Substitutions in a nanobody against a bacterial cupin protein

The target was a bacterial Cupin 2 conserved barrel domain-containing protein, or possibly one domain of it: MVRRRHWIRLDLVLAASELVQRNEEIIKRMRSDGSSRETLADYGAGGNSHRLRFIRRDRDGVPEIHQDIIDVVFIQSGNGTVHFGGEMIGQSNVPGARINDGAQISITAGDVLHIPARMPHAYLTAGNDHISYVLVRMPAFLSN

The starting nanobody was: EVQLVESGGGLVQAGGSLRLSCVASGITIENDVMAWYRQPPGNERDWVATIFGDNTNYADSVKGRFTVSRDNAKNTLYLQMNSLEPEDTATYYCWDEFEPIWGQGTLVTVSS

Modelled complex:
């Protein structure tokens, strides 16, 4: 045991069967933009904060860019693509935004993504019926 | 319902100061990465400053002139803007990077 981050009990287990159930139930909260989300856990303050979310998209997501956020994404069900890199046009998370150029990569259940800060990205269903994922969102402050 | 509401914008002479406020409801800003952006007339929104815990980060164009801070008891984010220049004229937006969500913006006009 090296550095101990105070020994604590598990406070969250994301069992695969539970995630399947959440994927079905979250449809009831589908927003007009074709996405729905649920916060699974919200931890900490003062530099240790991170947030776990379950997100379902039944339509293409609006492009995002985060200045000081890292996302680690665990694809749980469905299929789609991630459009990333390139140049962000418009405002993050605002309809009408787009990514010029960049690359696209197919994603499916079981894939893991690491999206660094300041990387333009969009989750696209690409004609499939949905893509769902667990998101771990955390601060990515760059040392000054 | 989650909302961010900015205030404190207005007309100010070059060299002057303003303090912007962003009151949050439906979230607790203490736990989030919060930011200020600005949109000059006819341009894209540009990042200005970020705060998380005791950490702050600033765009080069505002370093030394702008200070981001928060009052967790009031659930309010602030931007203190000093030594204002005409190039600082923009609509200023509060942004929660964790949600994420934009505020509605507050207009700052710096006259020469």
């Amino acid at each position: 045991m090296v550095r101990r981050r105070h020994w604590i009990r598990l406070d969250l287990v994301l069992a695969a069967s539970e995630l399947v159930q959440r994927n079905e139930e979250i449809i009831k909260r589908m927003r007009s933009d074709g996405s729905s989300r649920e916060t699974l856990a919200d931890y900490g303050a003062g530099g240790n904060s991170h947030r776990l979310r379950f997100i379902r998209r039944d339509r293409d997501g609006v492009p995002e860019i985060h200045q000081d956020i890292i996302d680690v994404v665990f694809i749980q069900s469905g299929n789609g693509t991630v459009h990333f890199g390139g140049e962000m046009i418009g405002q993050s998370n605002v309809p009408g935004a787009r990514i010029n150029d960049g690359a696209q990569i197919s994603i499916t259940a079981g894939d893991v993504l690491h999206i660094p800060a300041r990387m333009p990205h969009a989750y696209l269903t690409a004609g499939n019926d949905h893509i769902s994922y667990v998101l771990v969102r955390m601060p990515a402050f760059l040392s000054n | 319902e989650v909302q961010l509401v900015e205030s404190g914008g207005g007309l100010v002479q070059a060299g002057g100061s303003l303090r912007l406020s962003c009151v949050a409801s439906g979230i607790t800003i203490e736990n989030d990465v919060m930011a200020w952006y600005r949109q000059p007339p006819g341009n894209e929104r540009d990042w200005v400053a970020t705060i998380f815990g005791d950490n702050t980060n600033y765009a080069d164009s505002v370093k030394g002139r702008f200070t981001v801070s928060r009052d967790n008891a009031k659930n309010t984010l602030y931007l203190q803007m000093n030594s204002l220049e005409p190039e600082d004229t923009a609509t200023y937006y509060c942004w929660d990077e964790f949600e994420p969500i934009w505020g509605q913006g507050t207009l700052v006009t710096v006259s020469s």

The site lay mostly on target strands. It combined an arginine cluster (R37, R51, R53, R137) with a nonpolar patch (I69, M138, P139, F141), the acidic D42 and D68, and loops around G44–S49 and Q91–V94. Both chains are numbered sequentially, without an antibody scheme. Structures and binding changes alike were computed and scored by a model, not measured at the bench. Each mutant was built on and compared with the incumbent, the best design so far.

The first mutant was D54→G/T56→K/E97→D. In CDR2, D54 had no stable partner and T56 grazed target F141. In CDR3, E97 hydrogen-bonded to the backbone of target Q67 and D68, close to the negative charge of D68. The mutant scored above the start and became the incumbent. In a shifted pose, D97 formed salt bridges with target R51 and R137, G54 made backbone hydrogen bonds to target G44 and S49, and K56 stayed peripheral. Moving an acid from a like charge to the arginines plausibly helped, although no substitution was tested alone.

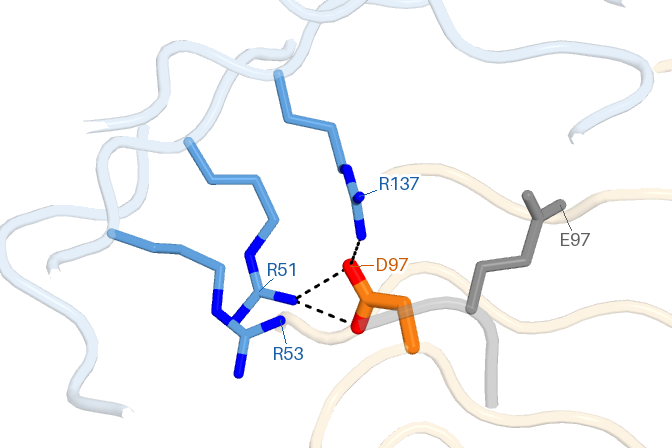
E97→D with target R51, R53 and R137, the old binder laid onto the new pose (old side chain gray, new orange, target residues blue). Throughout, dashed lines are the polar contacts of just the one model drawn; the text goes by what most predictions agree on, which may be fewer bonds.

D32→Y/T50→S replaced a CDR1 aspartate paired with target R51 and a CDR2 threonine hydrogen-bonded to target D68. It was far inferior by the score. The pose moved, with Y32 bonding to target D42 and lying against G44 and R51, while S50 still bonded to target D68. The lost salt bridge may have mattered, but so may the smaller side chain at binder position 50.

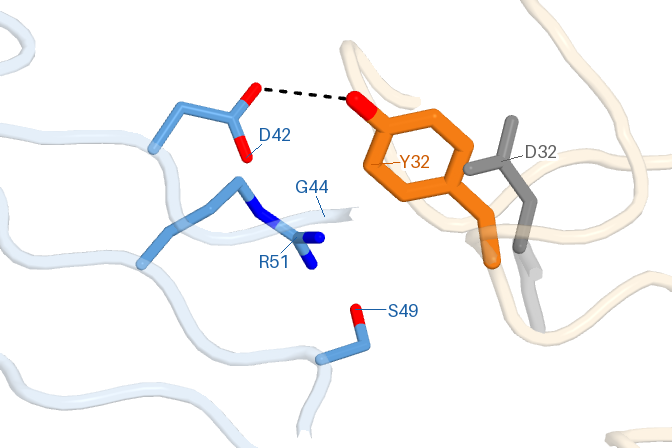
D32→Y with target D42, G44, S49 and R51, the old binder overlaid on the new pose.

D97→Y/F98→W changed the aspartate that bridged target R51 and R137, along with a neighbour whose backbone bonded to target R53. The pair was predicted to be severely damaging. The model could not place this mutant reliably, so the cost of exchanging charge for aromatic bulk could only be surmised.

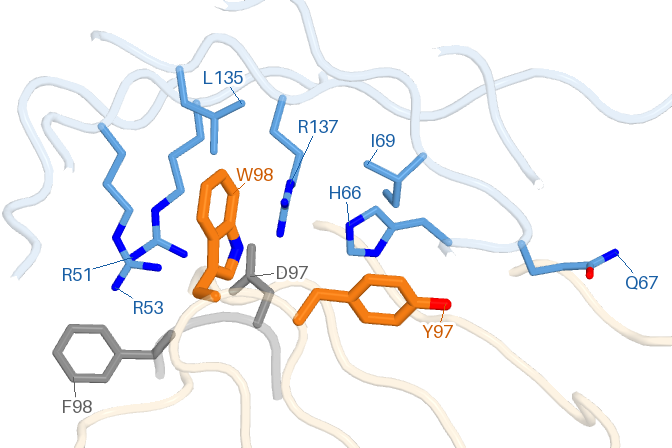
D97→Y/F98→W amid target R51, R53, H66, I69 and R137.

In T50→N/F52→I/E99→L, the original threonine bonded to target D68, the phenylalanine lay against target S49–R51 and R137–P139, and the glutamate paired with target R31. This mutant scored far below the incumbent. It too lacked a trustworthy pose, leaving the loss of a well-packed ring and of an acid as possible causes.

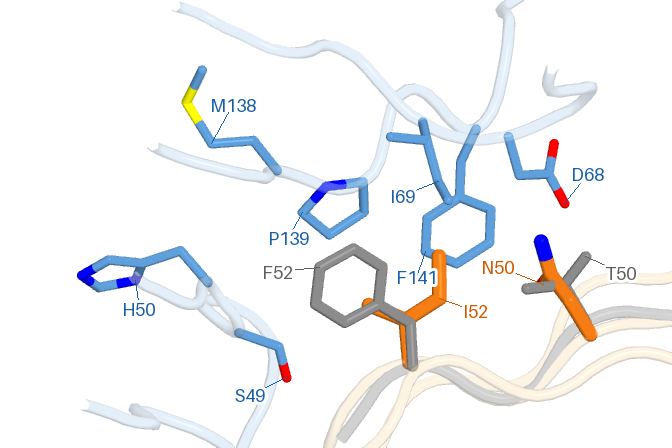
T50→N/F52→I laid onto the earlier pose, with target S49, D68, I69, P139 and F141.

G53→V added a branched side chain to CDR2 where glycine only brushed target G44 and S49. It was predicted to be strongly deleterious. Valine found no lasting partner, and the binder's adjacent F52 lost its backbone bond to target S49 and its packing against R51. The loop probably needed glycine's small size or flexibility to seat F52.

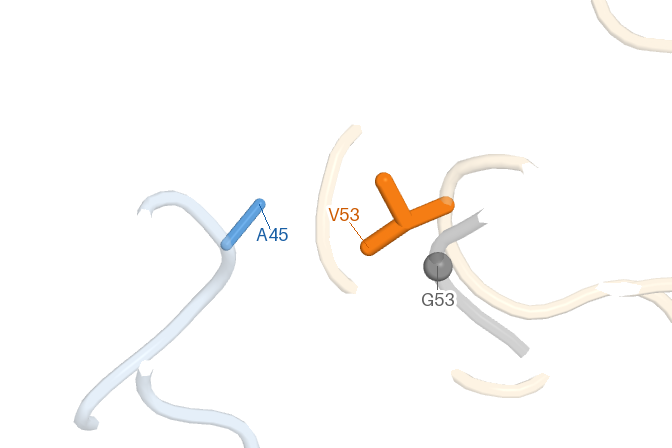
G53→V near target A45, the old binder superimposed on the new pose.

N55→Q/F98→D altered two loops. Binder N55 had touched target G47 and F141 and hydrogen-bonded to S49, while binder F98 held target R53 through its backbone. The mutant was superior by the score, and both substitutions were carried forward. Q55 kept similar packing and bonded to the backbone of target S49, and D98 added salt bridges to target R51 and R137. An acid seemed well suited to these arginines, though glutamine may also have contributed.

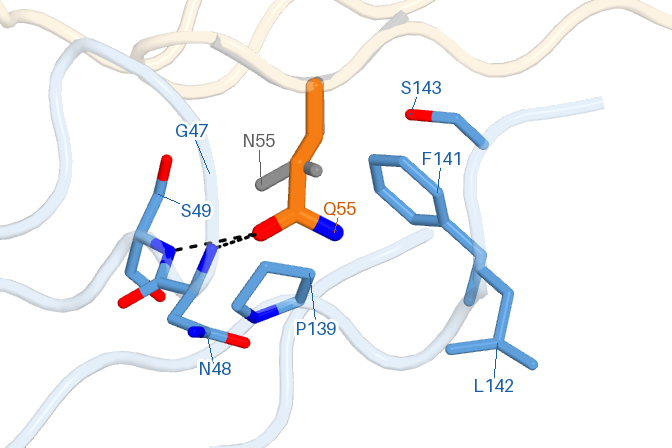
N55→Q between target G47–S49 and P139, F141, L142 and S143.

G54→Y/E99→Y put tyrosines in place of a glycine whose backbone bonded to target S49 and a glutamate that engaged target R31 and R37. The result scored below the incumbent. Y54 rested on target A45 and Y99 on target R31, now without a salt bridge, and binder Q55 and D98 each lost a hydrogen bond. The added packing apparently did not repay the lost polar contacts.

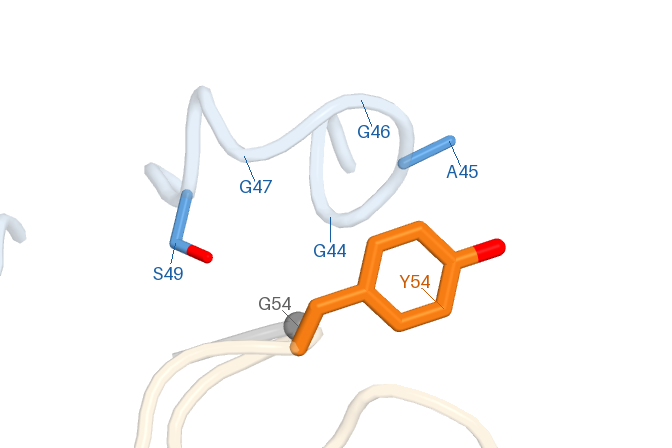
G54→Y beside target G44–G47 and S49.

N31→D/Q55→F/P100→E involved all three CDRs. Previously N31 touched target D42, Q55 contacted target G47, S49 and F141, and P100 sat against target N93. The combination was predicted to be highly damaging. E100 gained salt bridges to target R37 and R57 but approached its E64, and D31 sat beside the likewise negative target D42. F55 packed without glutamine's hydrogen bond. Repulsion or the missing bond may have outweighed the new pairings.

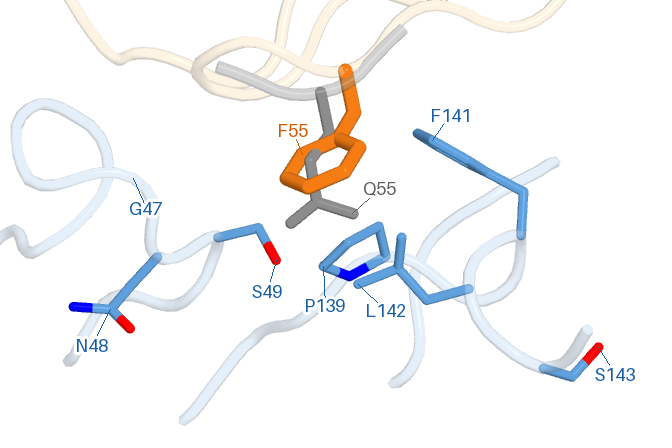
Q55→F with target G47–S49, P139 and F141–S143.

T50→W enlarged a residue that bonded to target D68 and touched F141. By the score it was far inferior. Tryptophan kept a bond to target D68 and reached Q67 and P139, but binder W47 lost contact with target D68, Q55 its bond to target S49, and D98 its salt bridge to target R51. The large ring probably disturbed the surrounding fit.

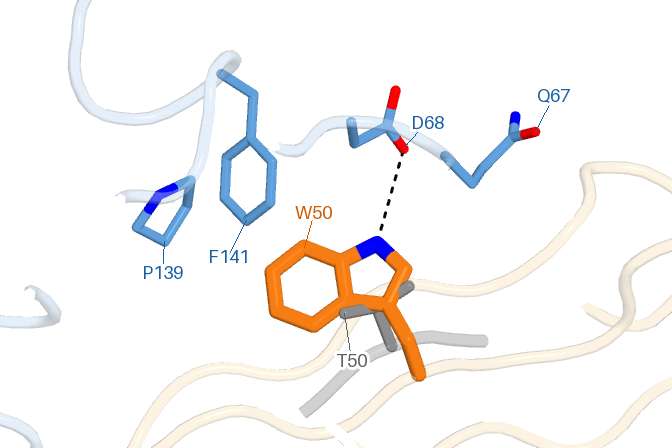
T50→W against target Q67, D68, P139 and F141.

P100→L exchanged the CDR3 proline that leaned on target N93 and bonded to it through the backbone. The substitution was predicted to be beneficial and joined the incumbent. Leucine made the same contacts, and the gains came elsewhere: binder E99 paired with target R53, D98 made a backbone bond to target R37, and F52 reached target F141. Removing proline's constraint may have let the loop settle against the arginines.

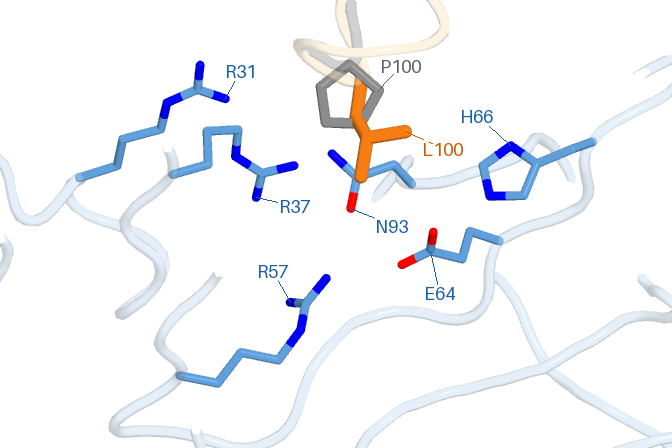
P100→L with target R31, R37, R57, E64, H66 and N93.

Q55→N/D98→F restored two starting residues. By then Q55 contacted target G47, S49 and F141, and D98 bridged target R51, R53 and R137. The mutant scored far below the incumbent. N55 merely skimmed target F141, F98 lay against target R51, I69 and R137, and binder N31 lost its contacts with target D42 and R51. Packing on the arginines appeared a poor replacement for pairing with them, although the two substitutions were not separated.

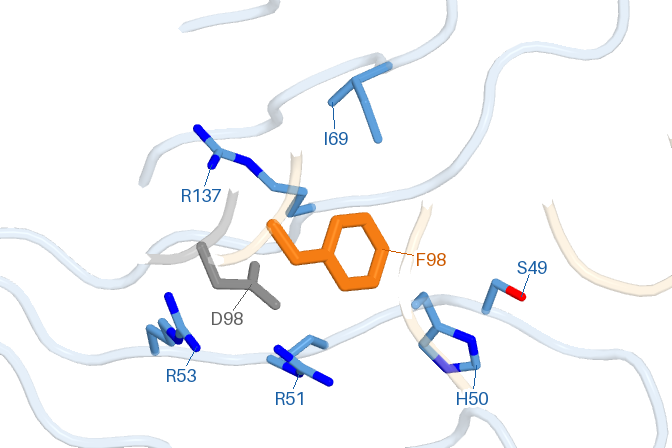
D98→F among target S49–R51, R53, I69 and R137.

D32→R/D98→F/E99→D changed three acids: D32 paired with target R51, D98 with target R51, R53 and R137, and E99 with target R31 and R53. It was predicted to be strongly deleterious. In an altered pose, R32 faced the like charge of target R51, F98 offered no charge, and D99 paired only with target R53. Poorer charge complementarity was the likely cause.

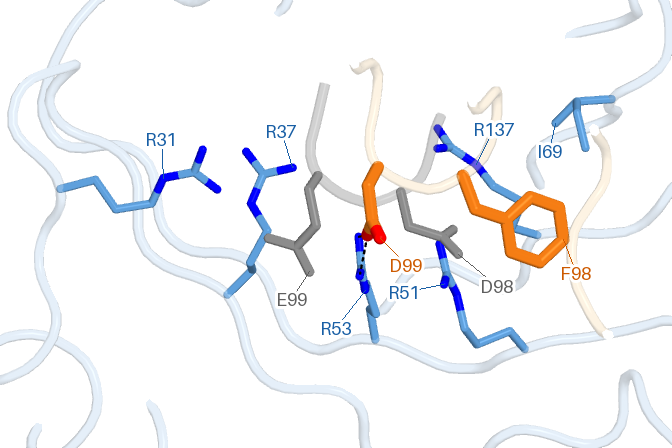
D98→F/E99→D with target R31, R37, R51, R53, I69 and R137.

N31→Q lengthened a CDR1 amide that hydrogen-bonded to target D42. The change was predicted to be neutral, and the incumbent kept asparagine. Glutamine lost that bond but retained the packing on D42 and a backbone bond to target R51, suggesting that the side-chain bond mattered little.

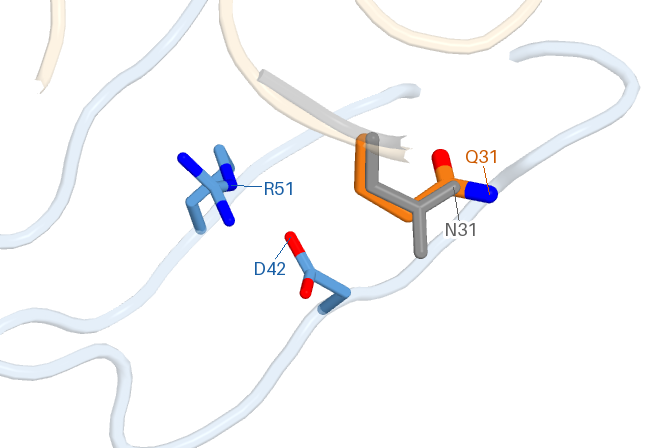
N31→Q next to target D42 and R51.

D98→G removed the side chain that paired with target R51, R53 and R137. This mutant was far inferior by the score. Glycine preserved the backbone bonds to target R37 and R53, but the salt bridges vanished, as did that of binder E99 to target R53. As a single substitution, it isolated the importance of D98, most likely for its charge, though glycine may also have loosened the loop.

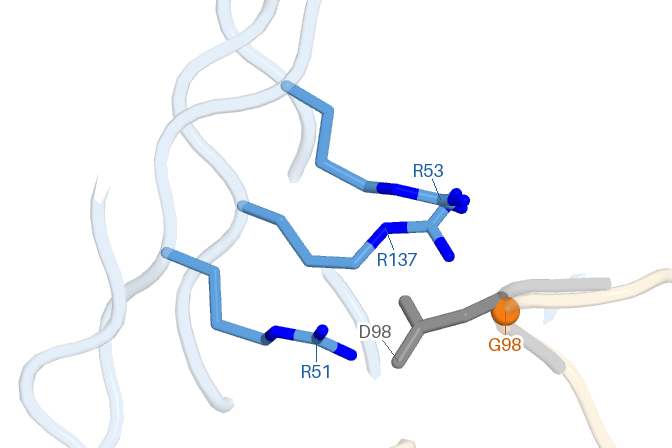
D98→G with target R51, R53 and R137.

F52→Y/L100→Y replaced the ring nestled among target S49–R51, I69, R137–P139 and F141, and the leucine on target N93. It scored below the incumbent. Y52 added hydrogen bonds to the backbone of target R51 and R137, and Y100 spread over target V62, E64, H66 and S92. Meanwhile binder G54 and E99 lost backbone bonds to target S49 and R31, respectively. With so much contact gained, the structure did not clearly explain the result.

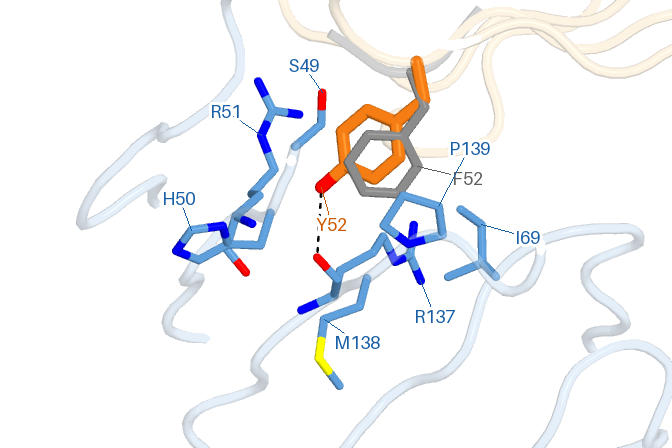
F52→Y within target S49–R51, I69 and R137–P139.

The best design overall carried D54→G/N55→Q/T56→K/E97→D/F98→D/P100→L and scored far above the start, with a confidently predicted interface. Its sequence was: EVQLVESGGGLVQAGGSLRLSCVASGITIENDVMAWYRQPPGNERDWVATIFGGQKNYADSVKGRFTVSRDNAKNTLYLQMNSLEPEDTATYYCWDDDELIWGQGTLVTVSS

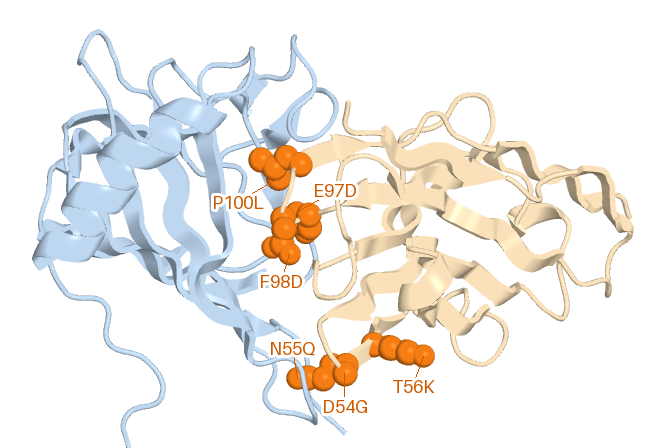
The whole final complex, with the target pale blue, the binder pale orange and side chains that differ from the start as orange spheres.

The predictions favored an acidic CDR3 facing the target's arginines. Binder D98 had the clearest support, with E99 and the CDR1 residue D32 supplying further salt bridges. Binder D97 ended up against target H66 and I69, and leucine was preferred to proline at binder position 100. In CDR2, the favored arrangement had F52 on the nonpolar patch, a compact, polar T50 at target D68, and G53, G54 and Q55 along the target's G44–S49 loop, although only T50 and G53 were tested singly. Binder position 31 accepted either amide. The predictions argued against bulk at binder positions 50 and 53 and against losing D98, and more tentatively against removing the other acids or placing like charges beside target D42, R51, E64 or D68.